The target is the U2 snRNP-associated SURP motif-containing protein-like from Bilateria, possibly a single domain of it.

Target sequence: TLCIALVKVVIPTERPLLQLIHRMIEFVVREGPMFEAMIMNREINNPMFRFLFENQSPAHVYYRWRLYSILQGETPTRWRTDEFRMFKNGSWWRPPPINPYLQGMPEELAPQVEHHIPKKGQLSE

Starting minibinder sequence: MIDEELEEFAKSSKFYKKAFKKYAKVFRKFKSVEEIKEFLEEAKKEASKEDDEESKLLIEFLNVMEFILNNGDIKLEYFRSLLDESEEEDN

The two are predicted to dock like this:
């Protein structure tokens, strides 16, 4: 039986959550992947960080995708939109569309991540 | 406020990086989740023999690894990719 798992990425609309997710990614990129693990251990009962624990929630899916995207050198405003596999033999992922005309979205909530992102090369050198 | 909380967590980050690199080779060599969980329990028992801050951080790290193993969807695959990178890189 074929695995047909497809993870559809949807950008959260709740601005405080989106801001927290983006700040969390900035710190994970800066400090390395174990920073995430440390937060999970220390904040397991904190609702503010619940998105790290609810693996099936849209917020968790977005967090995971955006972190991967930034580590691959994509930016908060430009990323691949074709479906891809994030991990060898893993699920297919469908990124959110990039459509500034349909969103009508200027940079009013411009992510703060772009100017703090180290590239993935820091981890693979 | 959020920045201050995250910066405070970042102070422990170096220890967690060291611990993860140390245990990455262990995770790669086990053939089942149960073997890893048994190893984690033994490592926690050894760490519990001391009462210093480093031992407390190690126990915290080991609990996080156990949590990840129990929730092995996207997170397990992410951490396994880090095992591959950690083995090739020592920075």
């Amino acid at each position: 039986t074929l695995c047909i798992a497809l993870v559809k990425v949807v950008i959260p609309t709740e601005r405080p959550l989106l801001q927290l997710i983006h700040r969390m990614i900035e710190f994970v990129v800066r400090e390395g992947p174990m920073f995430e693990a440390m937060i999970m251990n220390r904040e397991i009962n904190n609702p503010m960080f619940r998105f790290l624990f609810e693996n099936q929630s849209p917020a968790h899916v977005y967090y995971r995708w955006r972190l991967y995207s930034i580590l691959q050198g994509e930016t908060p405003t430009r990323w691949r939109t074709d479906e891809f596999r994030m991990f060898k033999n893993g699920s297919w992922w469908r990124p959110p569309p990039i459509n500034p005309y349909l969103q009508g979205m200027p940079e009013e909530l411009a992510p703060q991540v772009e100017h703090h992102i180290p590239k993935k090369g820091q981890l693979s050198e | 406020m959020i920045d201050e909380e995250l910066e405070e967590f970042a102070k422990s980050s170096k220890f967690y990086k060291k611990a993860f690199k140390k245990y990455a080779k262990v995770f790669r060599k086990f053939k089942s989740v149960e073997e890893i969980k048994e190893f984690l329990e033994e490592a926690k028992k050894e760490a519990s023999k001391e009462d210093d801050e480093e031992s407390k951080l190690l126990i915290e790290f080991l609990n996080v690894m156990e949590f990840i193993l129990n929730n092995g969807d996207i997170k397990l695959e992410y951490f396994r990719s880090l095992l591959d990178e950690s083995e090739e890189e020592d920075n």

All structures and outcomes described here were predicted by computation, and none was measured experimentally.

## Candidate 1

The binder mutations E7A, F67Y and F79L ranked worse than the starting design. Binder E7 had lain against target F27 and formed a salt bridge with target R30, while binder F67 had packed on target M40. Binder F79 had no stable contact. Alanine cannot form that salt bridge, but the candidate could not be placed reliably, so the cause remained uncertain.

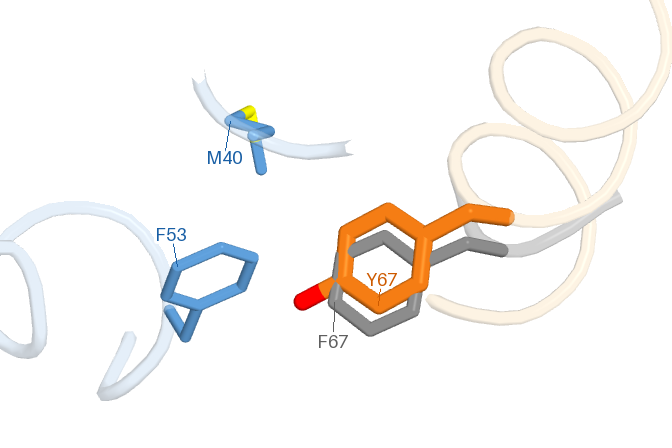
F67Y beside target M40 and F53, with the old side chain in gray, the new one in orange and target residues in blue. Here and below, any dashes link polar atoms that lie close in one sampled model; the description keeps to bonds found in a majority of the models.

## Candidate 2

With M1Q and F9L, the modelled interface improved, and this became the best design so far. Binder position 1 made no lasting contact before or after. In helix 1, leucine kept phenylalanine's contacts with target F35, M38, I39 and R42, losing only E43. The pose shifted: binder L6 reached target I39 and binder A10 reached target F27, while binder S12 lost its hydrogen bond to target R42. The smaller side chain may have let the helix settle differently, although F9L was not tested alone.

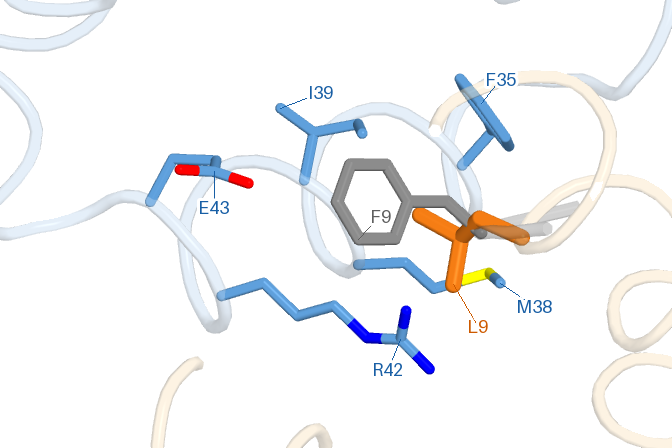
F9L with target F35, M38, I39, R42 and E43.

## Candidate 3

D3S and L6F left predicted binding essentially unchanged and were not kept. Serine traded a salt bridge with target R23 for a hydrogen bond. Phenylalanine retained leucine's contacts with target F27, F35 and I39 and extended to R23, M24 and F49. Broader packing may have offset a weaker polar interaction, or neither change may have mattered much.

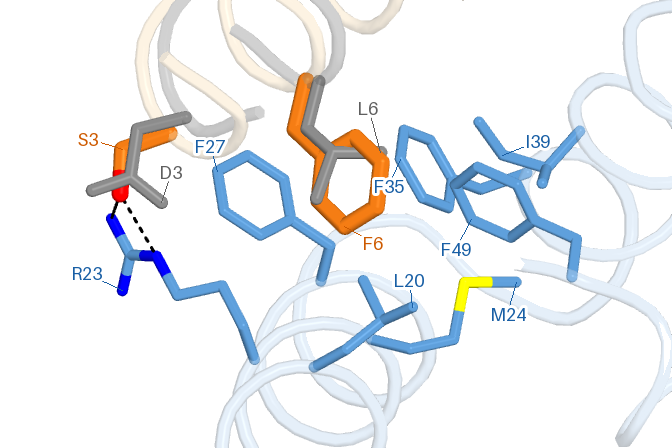
L6F and D3S with target R23, M24, F27, F35, I39 and F49.

## Candidate 4

A10F with M65W ranked far worse. Binder A10 had sat against target F27 and E31, and binder M65, in helix 3, against target M34. No reliable pose emerged. Either large ring could have crowded a close-fitting surface.

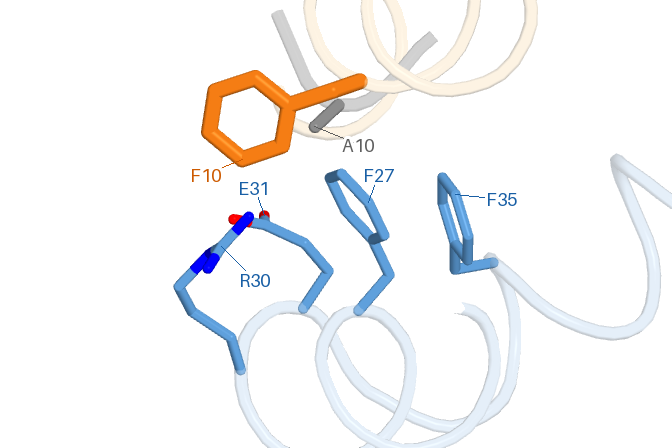
A10F with target F27, R30, E31 and F35.

## Candidate 5

Combining E7D and L9I reduced predicted binding. Aspartate still touched target F27 but lost the salt bridge to target R30, probably because it is one carbon shorter than glutamate. Isoleucine kept the same partners as leucine. The missing bridge was the more visible explanation, though the different branching at position 9 could also have mattered.

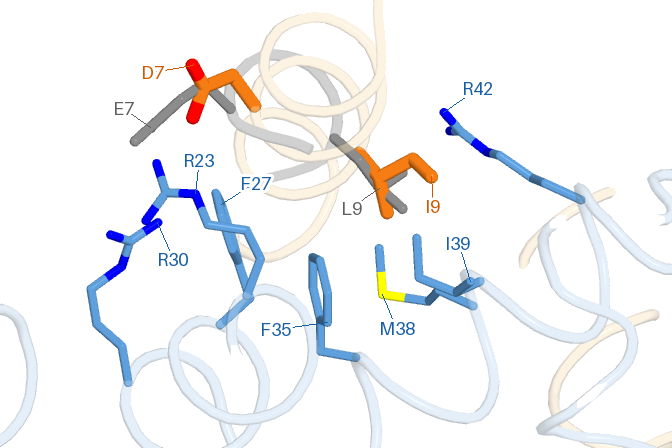
L9I and E7D with target F27, R30, F35, M38, I39 and R42.

## Candidate 6

L6F and Y16M gave a better predicted binder, and both were carried forward. Binder F6 spread across target L20, R23, M24, F27, F35, I39 and F49, a largely hydrophobic patch suited to an aromatic ring. Flexible M16 added target M34 to tyrosine's contact with M38, while binder S13 lost a hydrogen bond to target E31. Since L6F had brought no net gain alongside D3S, the difference here could have come from Y16M, from retaining D3, or from both.

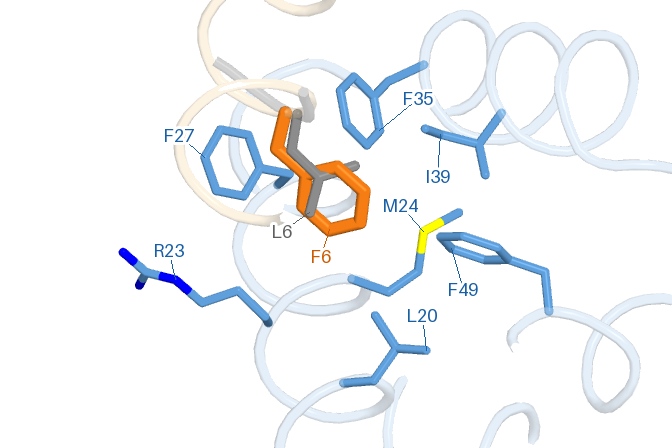
L6F with target L20, R23, M24, F27, F35, I39 and F49.

## Candidate 7

After D3W and Y78G, the modelled interface deteriorated. Tryptophan lay against target R23 but could not replace aspartate's salt bridge. Glycine removed a glancing contact with target E36 and, being a poor helix former, may have loosened binder helix 4. Binder M16 also lost contact with target M34.

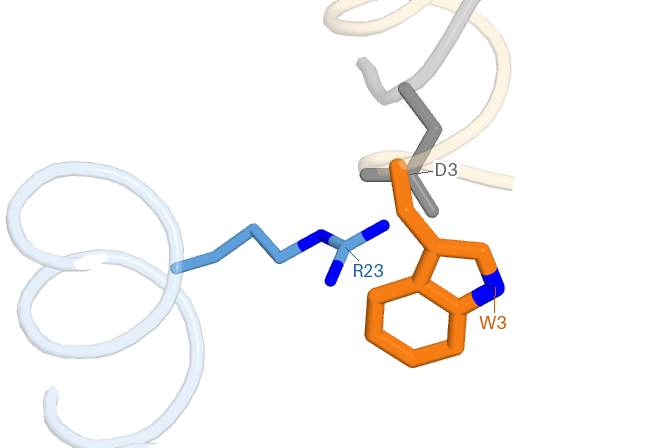
D3W beside target R23.

## Candidate 8

E5S and F79Y ranked about the same as the best design so far and were not adopted. Serine removed a negative charge near target E43, and binder position 79 remained without a stable partner. Elsewhere, binder S13 regained its hydrogen bond to target E31 as binder K17 lost its salt bridge to that residue. Removing an apparent repulsion brought no net benefit in this pairing.

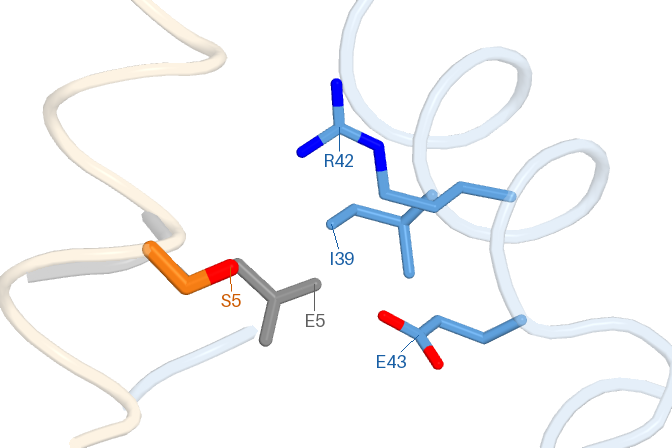
E5S near target I39, R42 and E43.

## Candidate 9

F6Y with N63Q was a far poorer predicted binder. Tyrosine kept target F27, F35, I39 and F49 but lost L20, R23 and M24. Binder position 63 only grazed target N41, before and after. That pointed toward the added hydroxyl, which is costly to bury in a hydrophobic patch without a hydrogen-bond partner, though the two mutations were not separated.

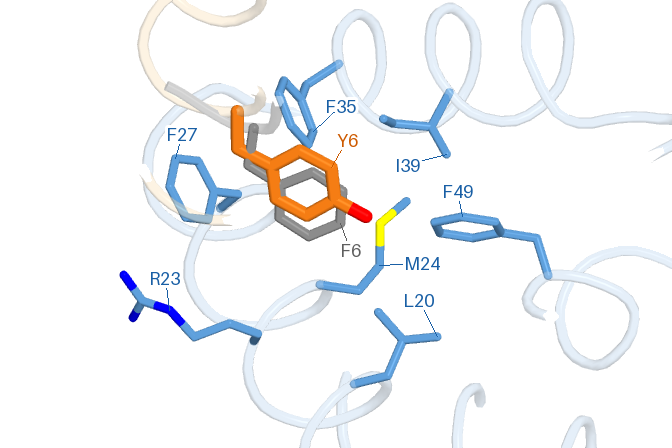
F6Y with target L20, R23, M24, F27, F35, I39 and F49.

## Candidate 10

S12R and F67P were predicted to diminish binding. Arginine made fuller contact with target M38 than serine had, but proline lost phenylalanine's packing on target M40 and N41. Proline also lacks the backbone NH that sustains a helix, so it may have distorted helix 3. Contacts rearranged elsewhere, with binder M65 leaving target M34 and binder L9 leaving target M38.

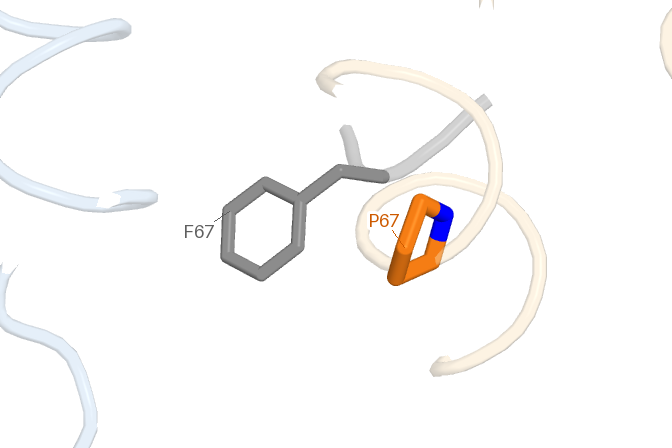
F67P, with the old binder laid onto the new pose and no target residue close enough to be drawn.

## Candidate 11

The trio S12K, N63S and Y78I improved predicted binding and became the best design so far. In helix 4, isoleucine packed on target P33 and E36, where tyrosine had only brushed E36. A compact hydrophobic side chain plausibly suited the proline ring. Binder S63 remained marginal at target N41, and binder S13 recovered its hydrogen bond to target E31. Binder K12 sat near the like charge of target R42, a reminder that not every mutation in a successful set need be helpful.

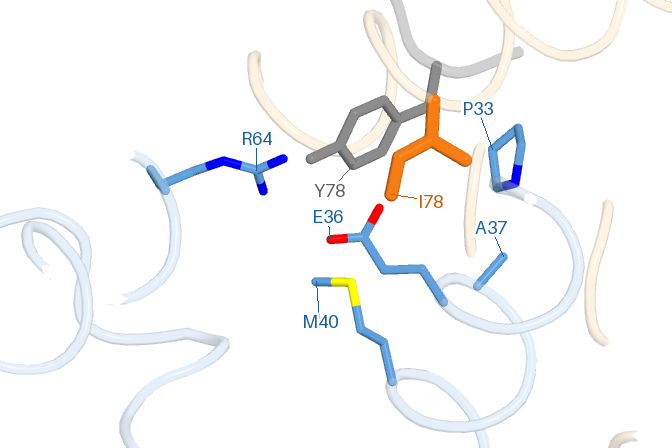
Y78I with target P33, E36, A37, M40 and R64.

## Candidate 12

D3T, I74M and K75M together were predicted to boost binding, and all were retained. Threonine hydrogen-bonded to target R23 in place of the salt bridge. In helix 4, position 74 switched from target H60 to R64, and position 75 from target M40 and F53 to A37. Methionine may have suited this mostly nonpolar surface better than a charged lysine. Binder I2 lost target M48 and F49, while binder E5 no longer lay near target E43. No single change could be credited.

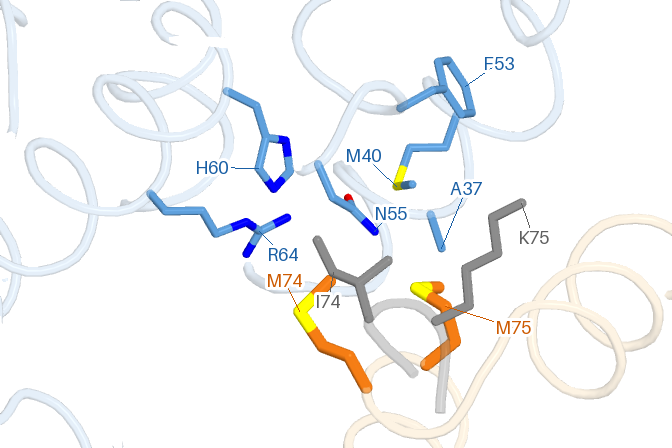
I74M and K75M with target A37, M40, F53, H60 and R64.

## Candidate 13

With K14R and M16K, predicted binding was about unchanged, so neither was kept. Arginine preserved the salt bridge to target E31 but approached the positive target R30. Lysine still packed on target M34 and M38, presumably through its hydrocarbon stem, which suggested that position 16 did not strictly require methionine.

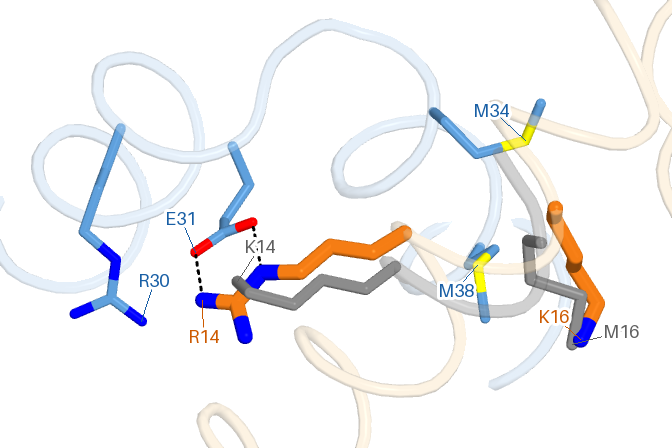
M16K and K14R with target R30, E31, M34 and M38.

## Candidate 14

The modelled interface deteriorated with F6M, A10V and M16V. Binder M6 held target M24, F27 and F49 but gave up R23, F35 and I39. Binder V10 added target F35, and binder V16 kept the same partners. The lost aromatic coverage was a likely cause, although valine's modest helix propensity could have contributed.

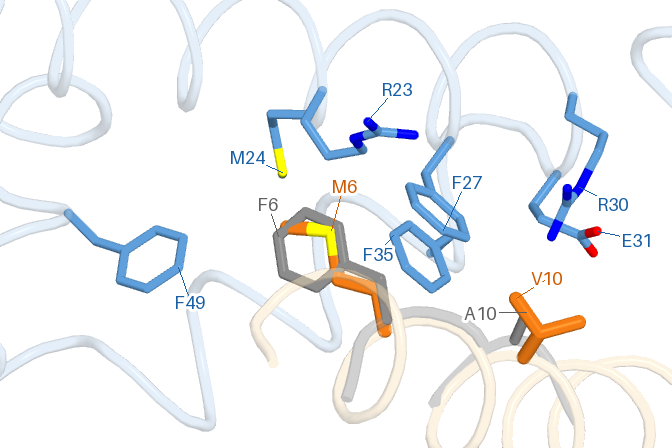
F6M and A10V with target R23, M24, F27, E31, F35 and F49.

## Candidate 15

K12T, F67S and I78V made a poorer predicted binder. Threonine removed the like-charge pairing with target R42 and touched target M38. Serine hydrogen-bonded to target N41 but lost M40, and valine scarcely reached target P33. The lost hydrophobic packing apparently outweighed the polar improvements.

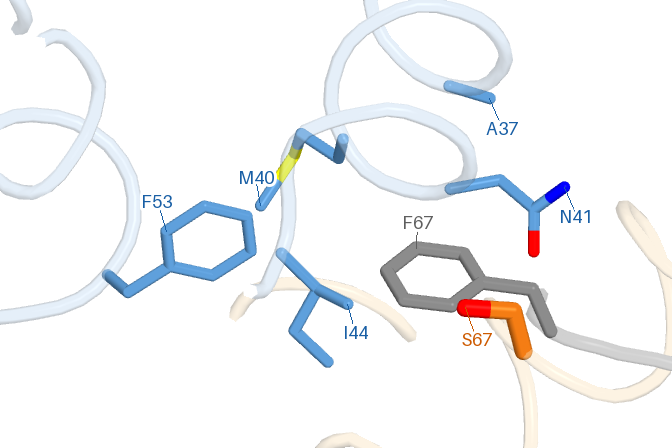
F67S with target A37, M40, N41, I44 and F53.

## Candidate 16

E60D and L82A reduced predicted binding. In helix 3, aspartate lost glutamate's salt bridge to target R42, while alanine gave up a faint contact with target M34. As at binder position 7, the right charge on a shorter side chain seemed insufficient.

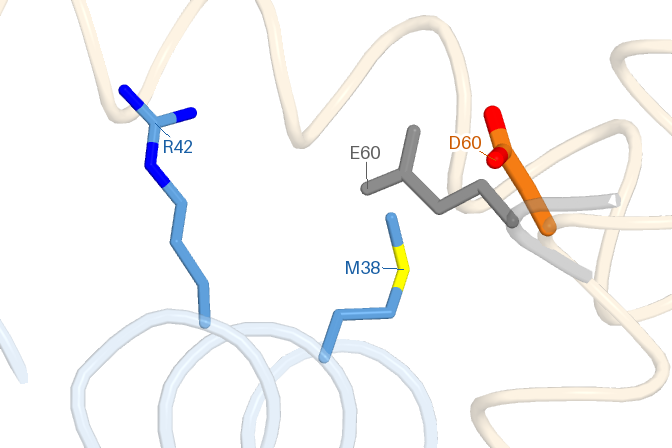
E60D near target M38 and R42.

## Candidate 17

E7Q, L9F and F67Y ranked worse. Glutamine kept glutamate's length and its contact with target F27 but, being neutral, lost the salt bridge to target R30. Binder F9 and Y67 retained their predecessors' partners. The lost bridge again offered the clearest explanation, without excluding a poorer fit of either ring.

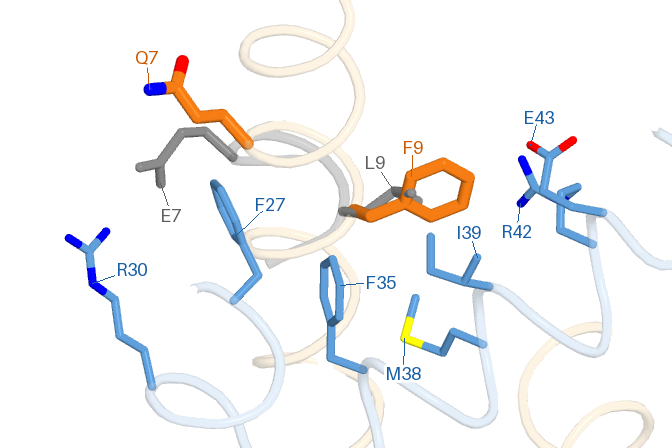
L9F and E7Q with target F27, R30, F35, I39 and R42.

## What the target wants from a binder

Candidate 12 was the best overall, ranking far better than the start, with a confidently predicted interface. It carried M1Q, D3T, L6F, F9L, S12K, Y16M, N63S, I74M, K75M and Y78I.

Final sequence: QITEEFEELAKKSKFMKKAFKKYAKVFRKFKSVEEIKEFLEEAKKEASKEDDEESKLLIEFLSVMEFILNNGDMMLEIFRSLLDESEEEDN

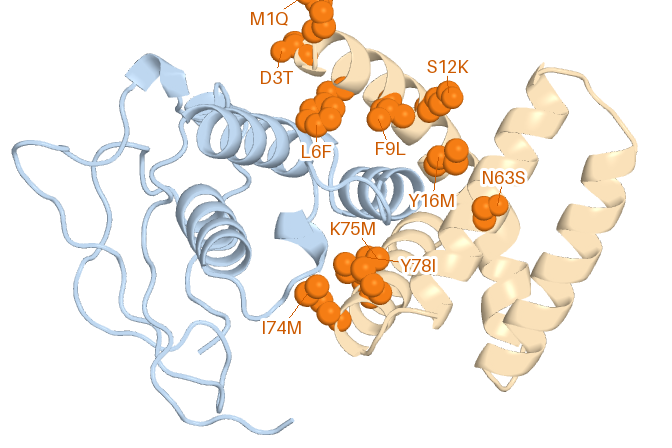
The final complex, with the target in pale blue, the binder in pale orange and side chains that differ from the start as orange spheres.

The predictions favored a hydrophobic core on binder helix 1: phenylalanine at 6 over target M24, F27, F35, I39 and F49, leucine at 9 beside it, small alanine at 10, and a flexible chain at 16 across target M34 and M38. Helices 3 and 4 extended that surface, with binder F67 on target M40, M75 on target A37 and I78 on target P33.

Around this core, the predictions favored glutamate at binder positions 7 and 60, long enough to reach target R30 and R42. Binder K14 and K17 paired with target E31, and a small hydrogen-bonding residue at 3 was enough for target R23.

Because mutations always came in groups, the cautions are inferences. The predictions argued against shortening either glutamate or neutralizing E7, putting tyrosine or methionine at 6, enlarging A10, replacing F67, and cutting position 78 down to valine or glycine.